Side-chain requirements for a minibinder against an RPA43 OB domain-containing protein

An exposed strand edge beside nonpolar side chains poses a double chemical problem: a partner must satisfy backbone hydrogen-bonding groups while covering a surface that offers little to polar atoms. The RPA43 OB domain-containing protein from Triparma presented such a site, with charged residues at its rim. An 83-residue minibinder was varied against it, each candidate being made from and compared with the best design so far, the incumbent. Nothing was measured in the laboratory; structures and outcomes alike were computed predictions.

Target sequence: MSSPFQTLPLTYLISLPPSALSNIPLNLTLNLNKSLLTYDKRLKGILCSYSDMSFKDNKPFGKIINENPWLNFKVQFNGLIFSPHPGIILKGEINKISSGHIGILIYNVFNASVMSENLKEWSYNEDGECWEKGGESMEVGGEVEFKVEGEREEEGVVSFFGSVE

Starting binder sequence: DDDDDDEIEVEVDGDTPILVVRSKDPDKREKALRRARRVIRKFREQGGPIAGVEFRFRNKSSRKRKYSTYYIPLDEFLRERDR

In silico complex, binder last:
């Protein structure tokens, strides 16, 4: 029903050095581009792309705070956010298998994992390096559907976690 | 940060950026000027290309919340206070 993607109106604060005045639109763009494919804790999601970047409320002013000469701009834009809700089922490609988990890559970009505790009816085949249930197997390179249960962020890297049913 | 008393901004909507100094408290105008000079020197040292400073100081009159606005070219502003 719902996509794991959504487009939201967003406001970011971007700080630029005084030398950026030579080309503010370019320097704002270069700075905002650094946020692409990064996790935003407020949104519990990853900024994938943006459009229509402009000054917030059409106020083309950079504020100088205290005696720090850097310029602080509020910019607004429409952001495409990857923020899968708990319970959504997504497809991914298995890129890691161990006796303790499987690693999944969603859309070739987003990291996910399913821990062995969430593979209840599956059995690990150490010799084949795969997880098996009846006549089905999960192995590196295969596709899997998994149910997202949440995300965790460590050192700037976000990973989604879930279960296979 | 709440800047209702004074604030320093750079307006970037023109061909040449200008630094705007606002002070909402008429009694603190001199303090706002001193702060602006310190910030402007640091700004220029870091390569900020501005042409001048626009001051917007709140009038002491209570008739309306109006601001006096005047502009000083950057070289003139810095020369007057530093020599």
């Amino acid at each position: 029903m719902s996509s794991p993607f959504q487009t939201l109106p967003l406001t970011y604060l971007i700080s630029l050095p005084p030398s950026a005045l030579s080309n503010i639109p370019l320097n704002l763009t270069l700075n905002l581009n650094k946020s692409l494919l990064t996790y935003d804790k407020r949104l519990k999601g990853i900024l994938c792309s943006y459009s229509d970047m402009s000054f917030k409320d059409n106020k083309p002013f950079g504020k100088i705070i205290n005696e720090n000469p850097w310029l602080n701009f509020k910019v607004q834009f429409n952001g495409l956010i990857f923020s899968p809700h708990p319970g959504i089922i997504l497809k991914g490609e298995i890129n890691k298998i161990s006796s303790g988990h499987i690693g999944i890559l969603i859309y070739n970009v987003f990291n996910a994992s399913v821990m062995s505790e969430n593979l209840k009816e599956w059995s690990y085949n150490e010799d084949g390096e795969c997880w098996e249930k009846g006549g089905e197997s999960m192995e590196v390179g295969g596709e899997v559907e998994f149910k997202v249960e949440g995300e965790r962020e460590e050192e700037g890297v976000v990973s989604f976690f879930g279960s296979v049913e | 940060d709440d800047d209702d008393d004074d604030e320093i901004e750079v307006e970037v909507d023109g061909d040449t950026p200008i630094l705007v100094v606002r002070s909402k408290d008429p009694d603190k105008r001199e303090k706002a000027l001193r702060r602006a000079r310190r910030v402007i020197r640091k700004f220029r040292e870091q390569g900020g290309p501005i042409a001048g400073v626009e001051f917007r100081f709140r009038n002491k009159s209570s008739r309306k919340r109006k601001y006096s606005t005047y502009y000083i070219p950057l070289d003139e502003f810095l020369r007057e206070r530093d020599r």

In the starting model, binder residues Ile8, Val10 and Val12, along the first strand and the following loop, made backbone hydrogen bonds with target Ile64, Gly62 and Pro60, respectively. The binder's first helix presented basic residues to the target loop around Glu67, and Phe43 to a neighbouring nonpolar patch. All mutations below were in the binder.

1. The first candidate combined Glu7Asp and Gln46Ala. Glu7, on the first strand, had grazed target Lys63, while Gln46, on the first helix, had rested on target Pro18 and hydrogen-bonded to Trp70. What the pair did, basically, was leave predicted binding as it was, and the starting design was retained. Ala46 still met Pro18, suggesting that the lost hydrogen bond had contributed little.

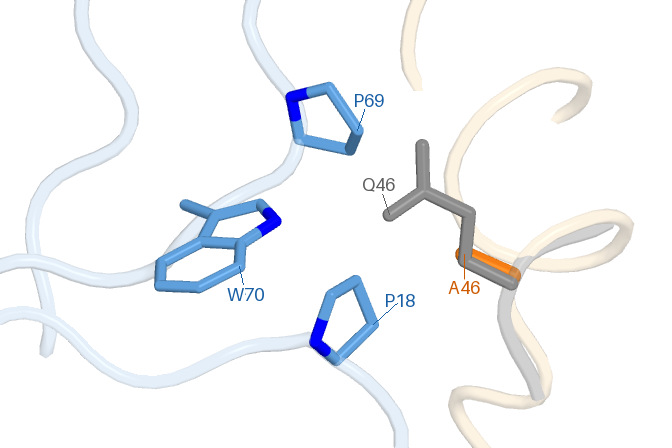
Gln46Ala is shown with the old side chain in gray, the new one in orange, and target Pro18, Pro69 and Trp70 in blue. Throughout, dashed lines are the polar contacts of just the one model drawn; some don't hold up in repeat predictions, and the text doesn't count them.

2. Val10Ser was paired with Arg22Trp. Val10 had lain against target Leu21 and Leu71 while bonding to Gly62; Arg22, on the second strand, had no persistent target contact. With both made, the binder was predicted to bind about equally well, and neither was kept. Trp22 made no lasting contact, but the first strand slipped in register: Ser10 replaced Ile8 opposite target Ile64, and binder Val12 moved to Gly62 and Leu71. The slip may have compensated by keeping a valine on the nonpolar surface.

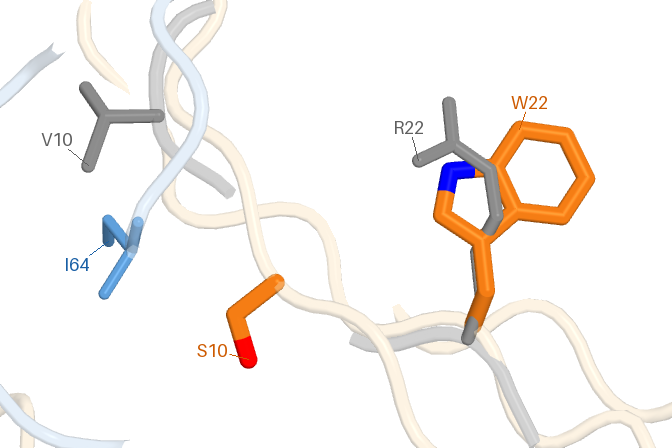
Val10Ser and Arg22Trp are shown with target Ile64, the old binder overlaid on the new pose.

3. Glu11Asn replaced a first-strand acid that had leaned on target Phe61 with a shorter, neutral amide. Predicted affinity, with the incumbent as reference, increased, and this candidate became the incumbent. Asn11 kept the Phe61 contact. Elsewhere, binder Arg35 settled against target Glu67, binder Lys42 bonded to that residue's backbone, and Gln46 lost its bond to target Trp70. A neutral group may have suited the aromatic ring better, although the helix adjustments could also have contributed.

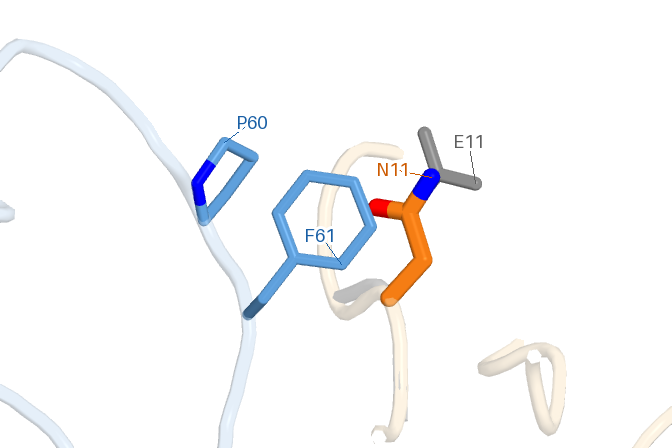
Glu11Asn is shown beside target Pro60 and Phe61.

4. Glu9Ala and Phe43Ile were introduced together. On the strand, Glu9 had touched target Phe61 and Lys63; on the helix, Phe43 had spanned target Pro18, Leu21, Ile64, Pro69 and Leu71. The modelled interaction benefited, and both mutations were carried forward. Ala9 retained only Phe61 and Ile43 only the prolines, while binder Arg35 exchanged a hydrogen bond to the backbone of target Asn66 for a salt bridge with Glu67. Smaller side chains perhaps let the binder seat more comfortably, but neither mutation could be credited alone.

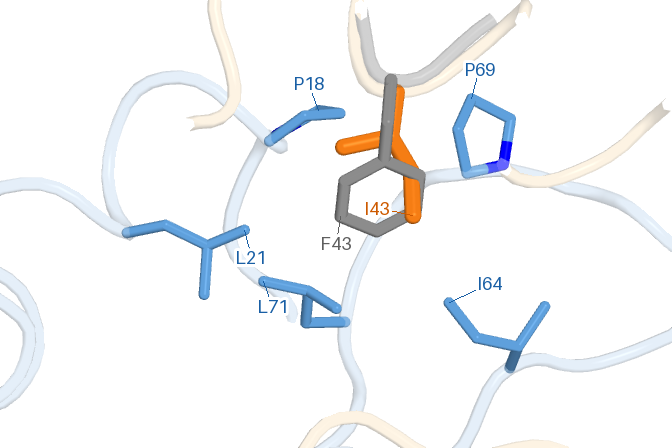
Phe43Ile is shown among target Pro18, Leu21, Ile64, Pro69 and Leu71.

5. Pro49Asn altered a loop residue that had rested on target Leu21. Its effect was essentially to leave computed binding unchanged, so the incumbent stood. Asn49 only brushed Leu21, which also lost contact with binder Val10 and Ile50. Complete coverage of this leucine therefore seemed dispensable.

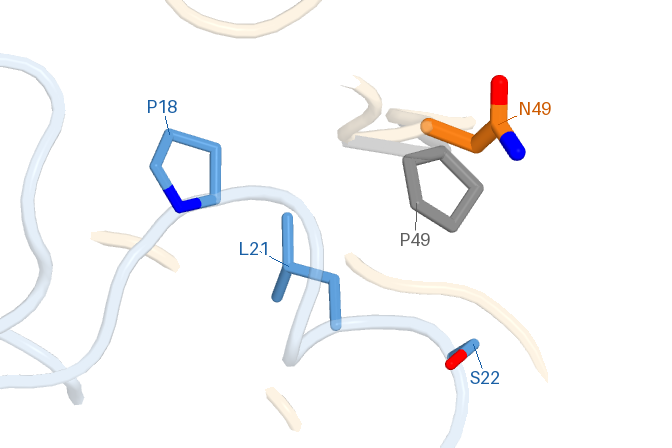
Pro49Asn is shown near target Pro18, Leu21 and Ser22.

6. Ile8Ala was combined with Arg38Ile. Ile8 had both paired with and lain against target Ile64, and helix residue Arg38 had formed a salt bridge with target Glu67. After these changes the binder was expected to bind about as well, and they were not adopted. Ala8 preserved the backbone bond and Ile64 contact, and Ile38 touched Glu67. Binder Arg35 left Glu67 for the backbones of target Ile64 and Asn66, possibly offsetting the lost charge pairing.

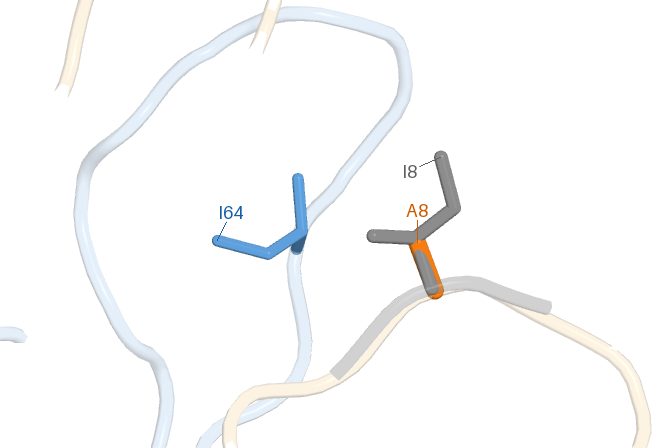
Ile8Ala is shown opposite target Ile64.

7. Ile43Phe restored the original aromatic residue, alongside Gly48Ala in the following loop. Ile43 had contacted target Pro18 and Pro69, and Gly48 had skimmed target Pro18, Ser19 and Leu21. Predicted affinity decreased relative to the incumbent, which remained. Phe43 regained Leu21 and Ile64, and Ala48 met Pro18, but binder Val39 left Ile64 and Gln46 lost a backbone bond with Ser19. The ring may have displaced the helix, consistent with candidate 4, though losing glycine's flexibility was also a plausible cause.

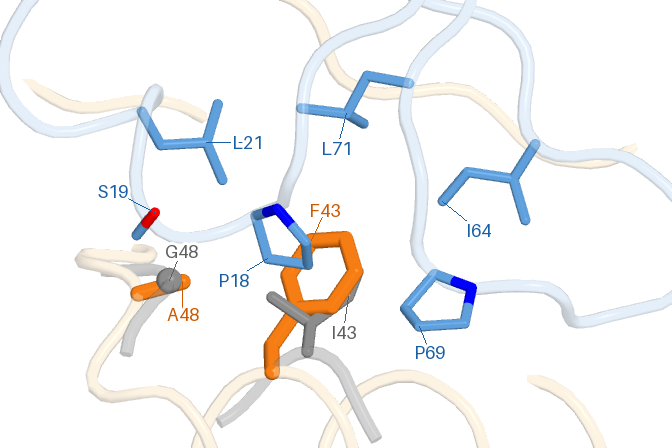
Ile43Phe and Gly48Ala are shown with target Pro18, Ser19, Leu21, Ile64, Pro69 and Leu71.

8. Asp1Ser removed an acid from the amino terminus, which had made no stable contact with the target. The computed interaction was practically unaffected, and the mutation was set aside. Ser1 was likewise unengaged, as suited a position outside the interface.

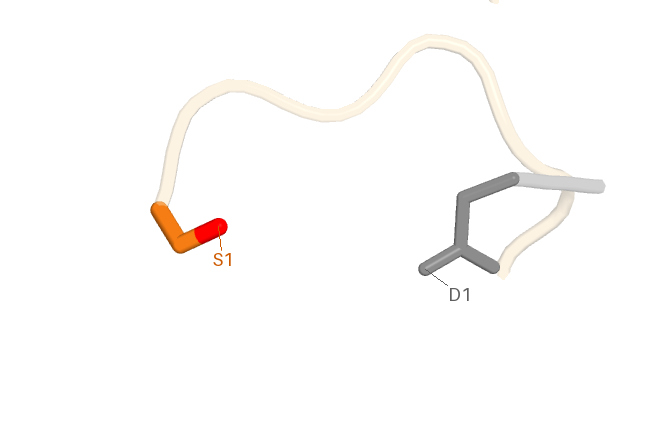
Asp1Ser is shown with the old binder overlaid on the new pose and no target residue near enough to draw.

9. Ile50Leu changed the branching of a loop side chain that had lain against target Leu21. In essence, this left predicted binding where it was, and Ile50 stayed. Leu50 scarcely reached Leu21, again suggesting that the loop's contact there was peripheral.

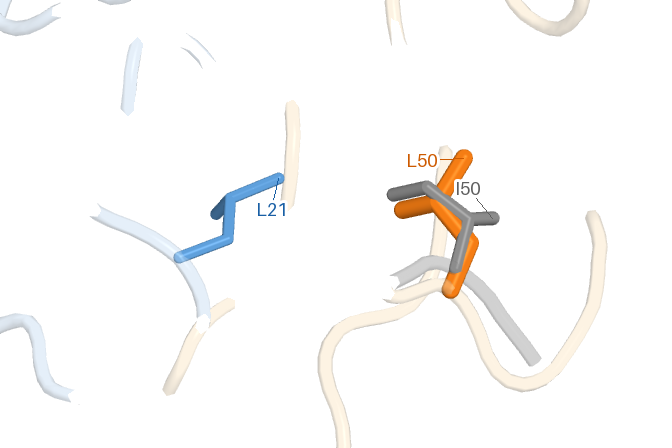
Ile50Leu is shown next to target Leu21.

10. Val10Arg was accompanied by Gly47Tyr. Val10 had sat among target Leu21, Ile64 and Leu71 while pairing with Gly62, and loop residue Gly47 had lightly touched target Pro18 and Ser19. With both mutations, the binder was predicted to bind far worse, and the candidate was discarded. No reliable pose emerged, so new contacts could not be assigned. A long, charged arginine was probably harder to accommodate than the small serine of candidate 2, but tyrosine might also have disrupted the loop.

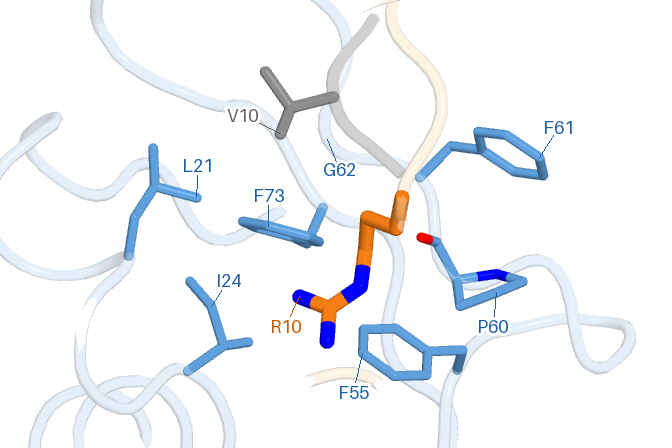
Val10Arg is overlaid on the earlier design's pose, with target Leu21, Ile24, Phe55, Pro60, Phe61, Gly62 and Phe73.

11. Asp13Ser and Pro49Asn changed loop residues that had contacted target Pro60 and Leu21, respectively. Modelled affinity was roughly maintained, leaving the incumbent in place. Ser13 still met Pro60, and Leu21 lost the same contacts as in candidate 5. The Pro60 contact apparently did not require an acid.

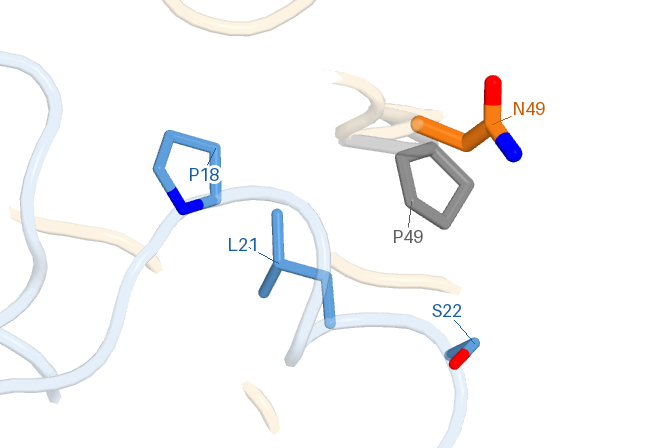
Pro49Asn is shown with target Pro18, Leu21 and Ser22.

12. Ile43Lys and Gln46His both fell on the first helix. Ile43 had covered target Pro18 and Pro69, while Gln46 had touched Pro18 and shared a backbone bond with target Ser19. The predicted interaction suffered greatly, and neither was retained. Lys43 reached target Ile64 and bonded to the Pro69 backbone, and His46 lay against both prolines; binder Val10 lost target Leu21. The cost of stripping water from lysine in a nonpolar patch was a likely cause, although histidine's share was not isolated.

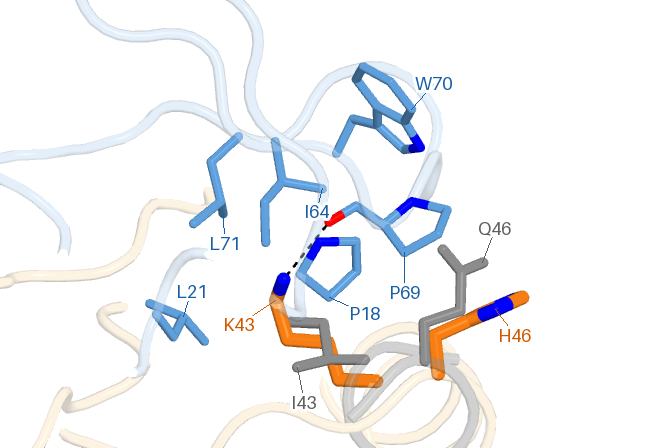
Ile43Lys and Gln46His are shown with target Pro18, Leu21, Ile64, Pro69, Trp70 and Leu71.

13. Arg38Lys substituted another base for the helix residue salt-bridged to target Glu67. What it did was leave expected binding much as before, so arginine was kept. Lys38 preserved the bridge, while binder Arg35 moved from Glu67 to the backbone of target Asn66. This rim appeared to accept several comparable polar arrangements.

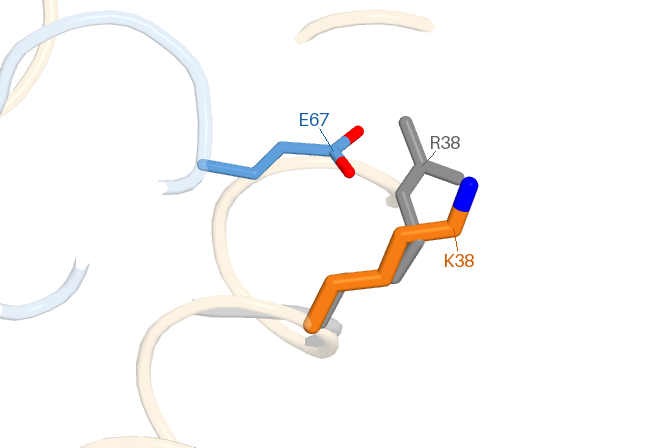
Arg38Lys is shown facing target Glu67.

14. Ile8Met placed an unbranched side chain at the strand position that had engaged target Ile64 through both backbone and side chain. So modified, the binder was predicted to bind about equally well, and the incumbent held. Met8 lost the packing but kept the hydrogen bond, implying, with candidate 6, that side-chain shape mattered little here.

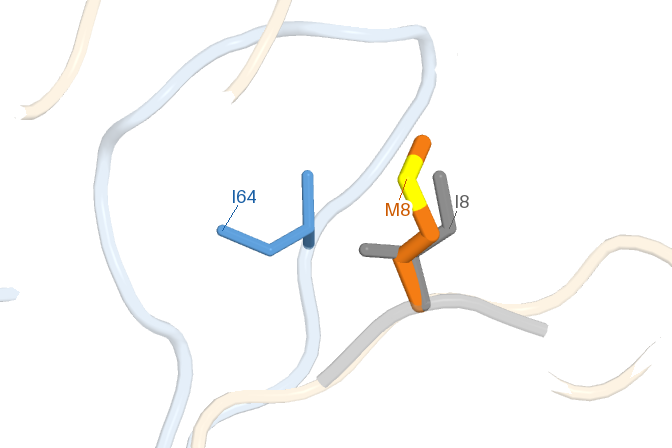
Ile8Met is shown beside target Ile64.

15. Asp13Arg was joined by Lys42Gly. Loop residue Asp13 had touched target Pro60; helix residue Lys42 had rested on target Pro69 and bonded to the Glu67 backbone. Computed affinity was approximately maintained, and the incumbent was unchanged. Arg13 kept Pro60 and bonded to the backbone of target Asn58, Gly42 hardly reached Pro69, and binder Gln46 regained its bond to target Trp70. Gains and losses may have cancelled, or each may have been small.

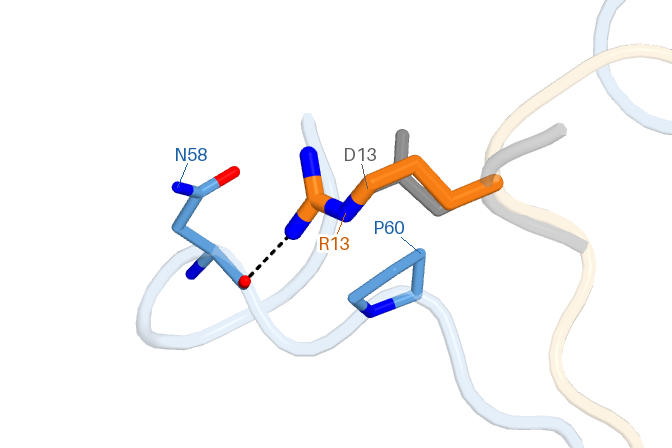
Asp13Arg is shown with target Asn58 and Pro60.

The best design overall was candidate 4, carrying Glu9Ala, Glu11Asn and Phe43Ile. It was predicted to bind far better than the starting design, and its interface was modelled with confidence.

Final binder sequence: DDDDDDEIAVNVDGDTPILVVRSKDPDKREKALRRARRVIRKIREQGGPIAGVEFRFRNKSSRKRKYSTYYIPLDEFLRERDR

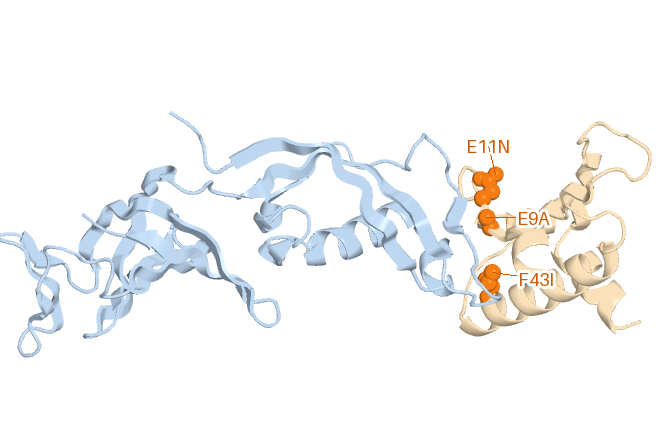
The final complex is shown with the target in pale blue, the binder in pale orange, and side chains differing from the start as orange spheres.

Taken together, the predictions favored a binder whose positions 8, 10 and 12 paired with the backbone of target Ile64, Gly62 and Pro60. Compact nonpolar side chains accompanied this pairing: Val10 against target Leu21, Ile64 and Leu71, and Val12, which was never varied, against target Ile24, Phe55 and Phe73. Beside target Phe61, small neutral residues were favored over glutamate, directly at binder position 11 and tentatively at 9. On the helix, isoleucine was favored at position 43 over target Pro18 and Pro69, although every change there came with another mutation.

Basic residues near target Glu67 completed the modelled interface, but binder positions 38 and 42 tolerated substitution, as did 8, 13, 49 and 50. The combinations to avoid were chiefly those placing a long positive side chain at position 10 or 43. The predictions also counselled caution over phenylalanine at 43, histidine at 46 and replacement of the glycines at 47 and 48, whose individual effects remained unresolved.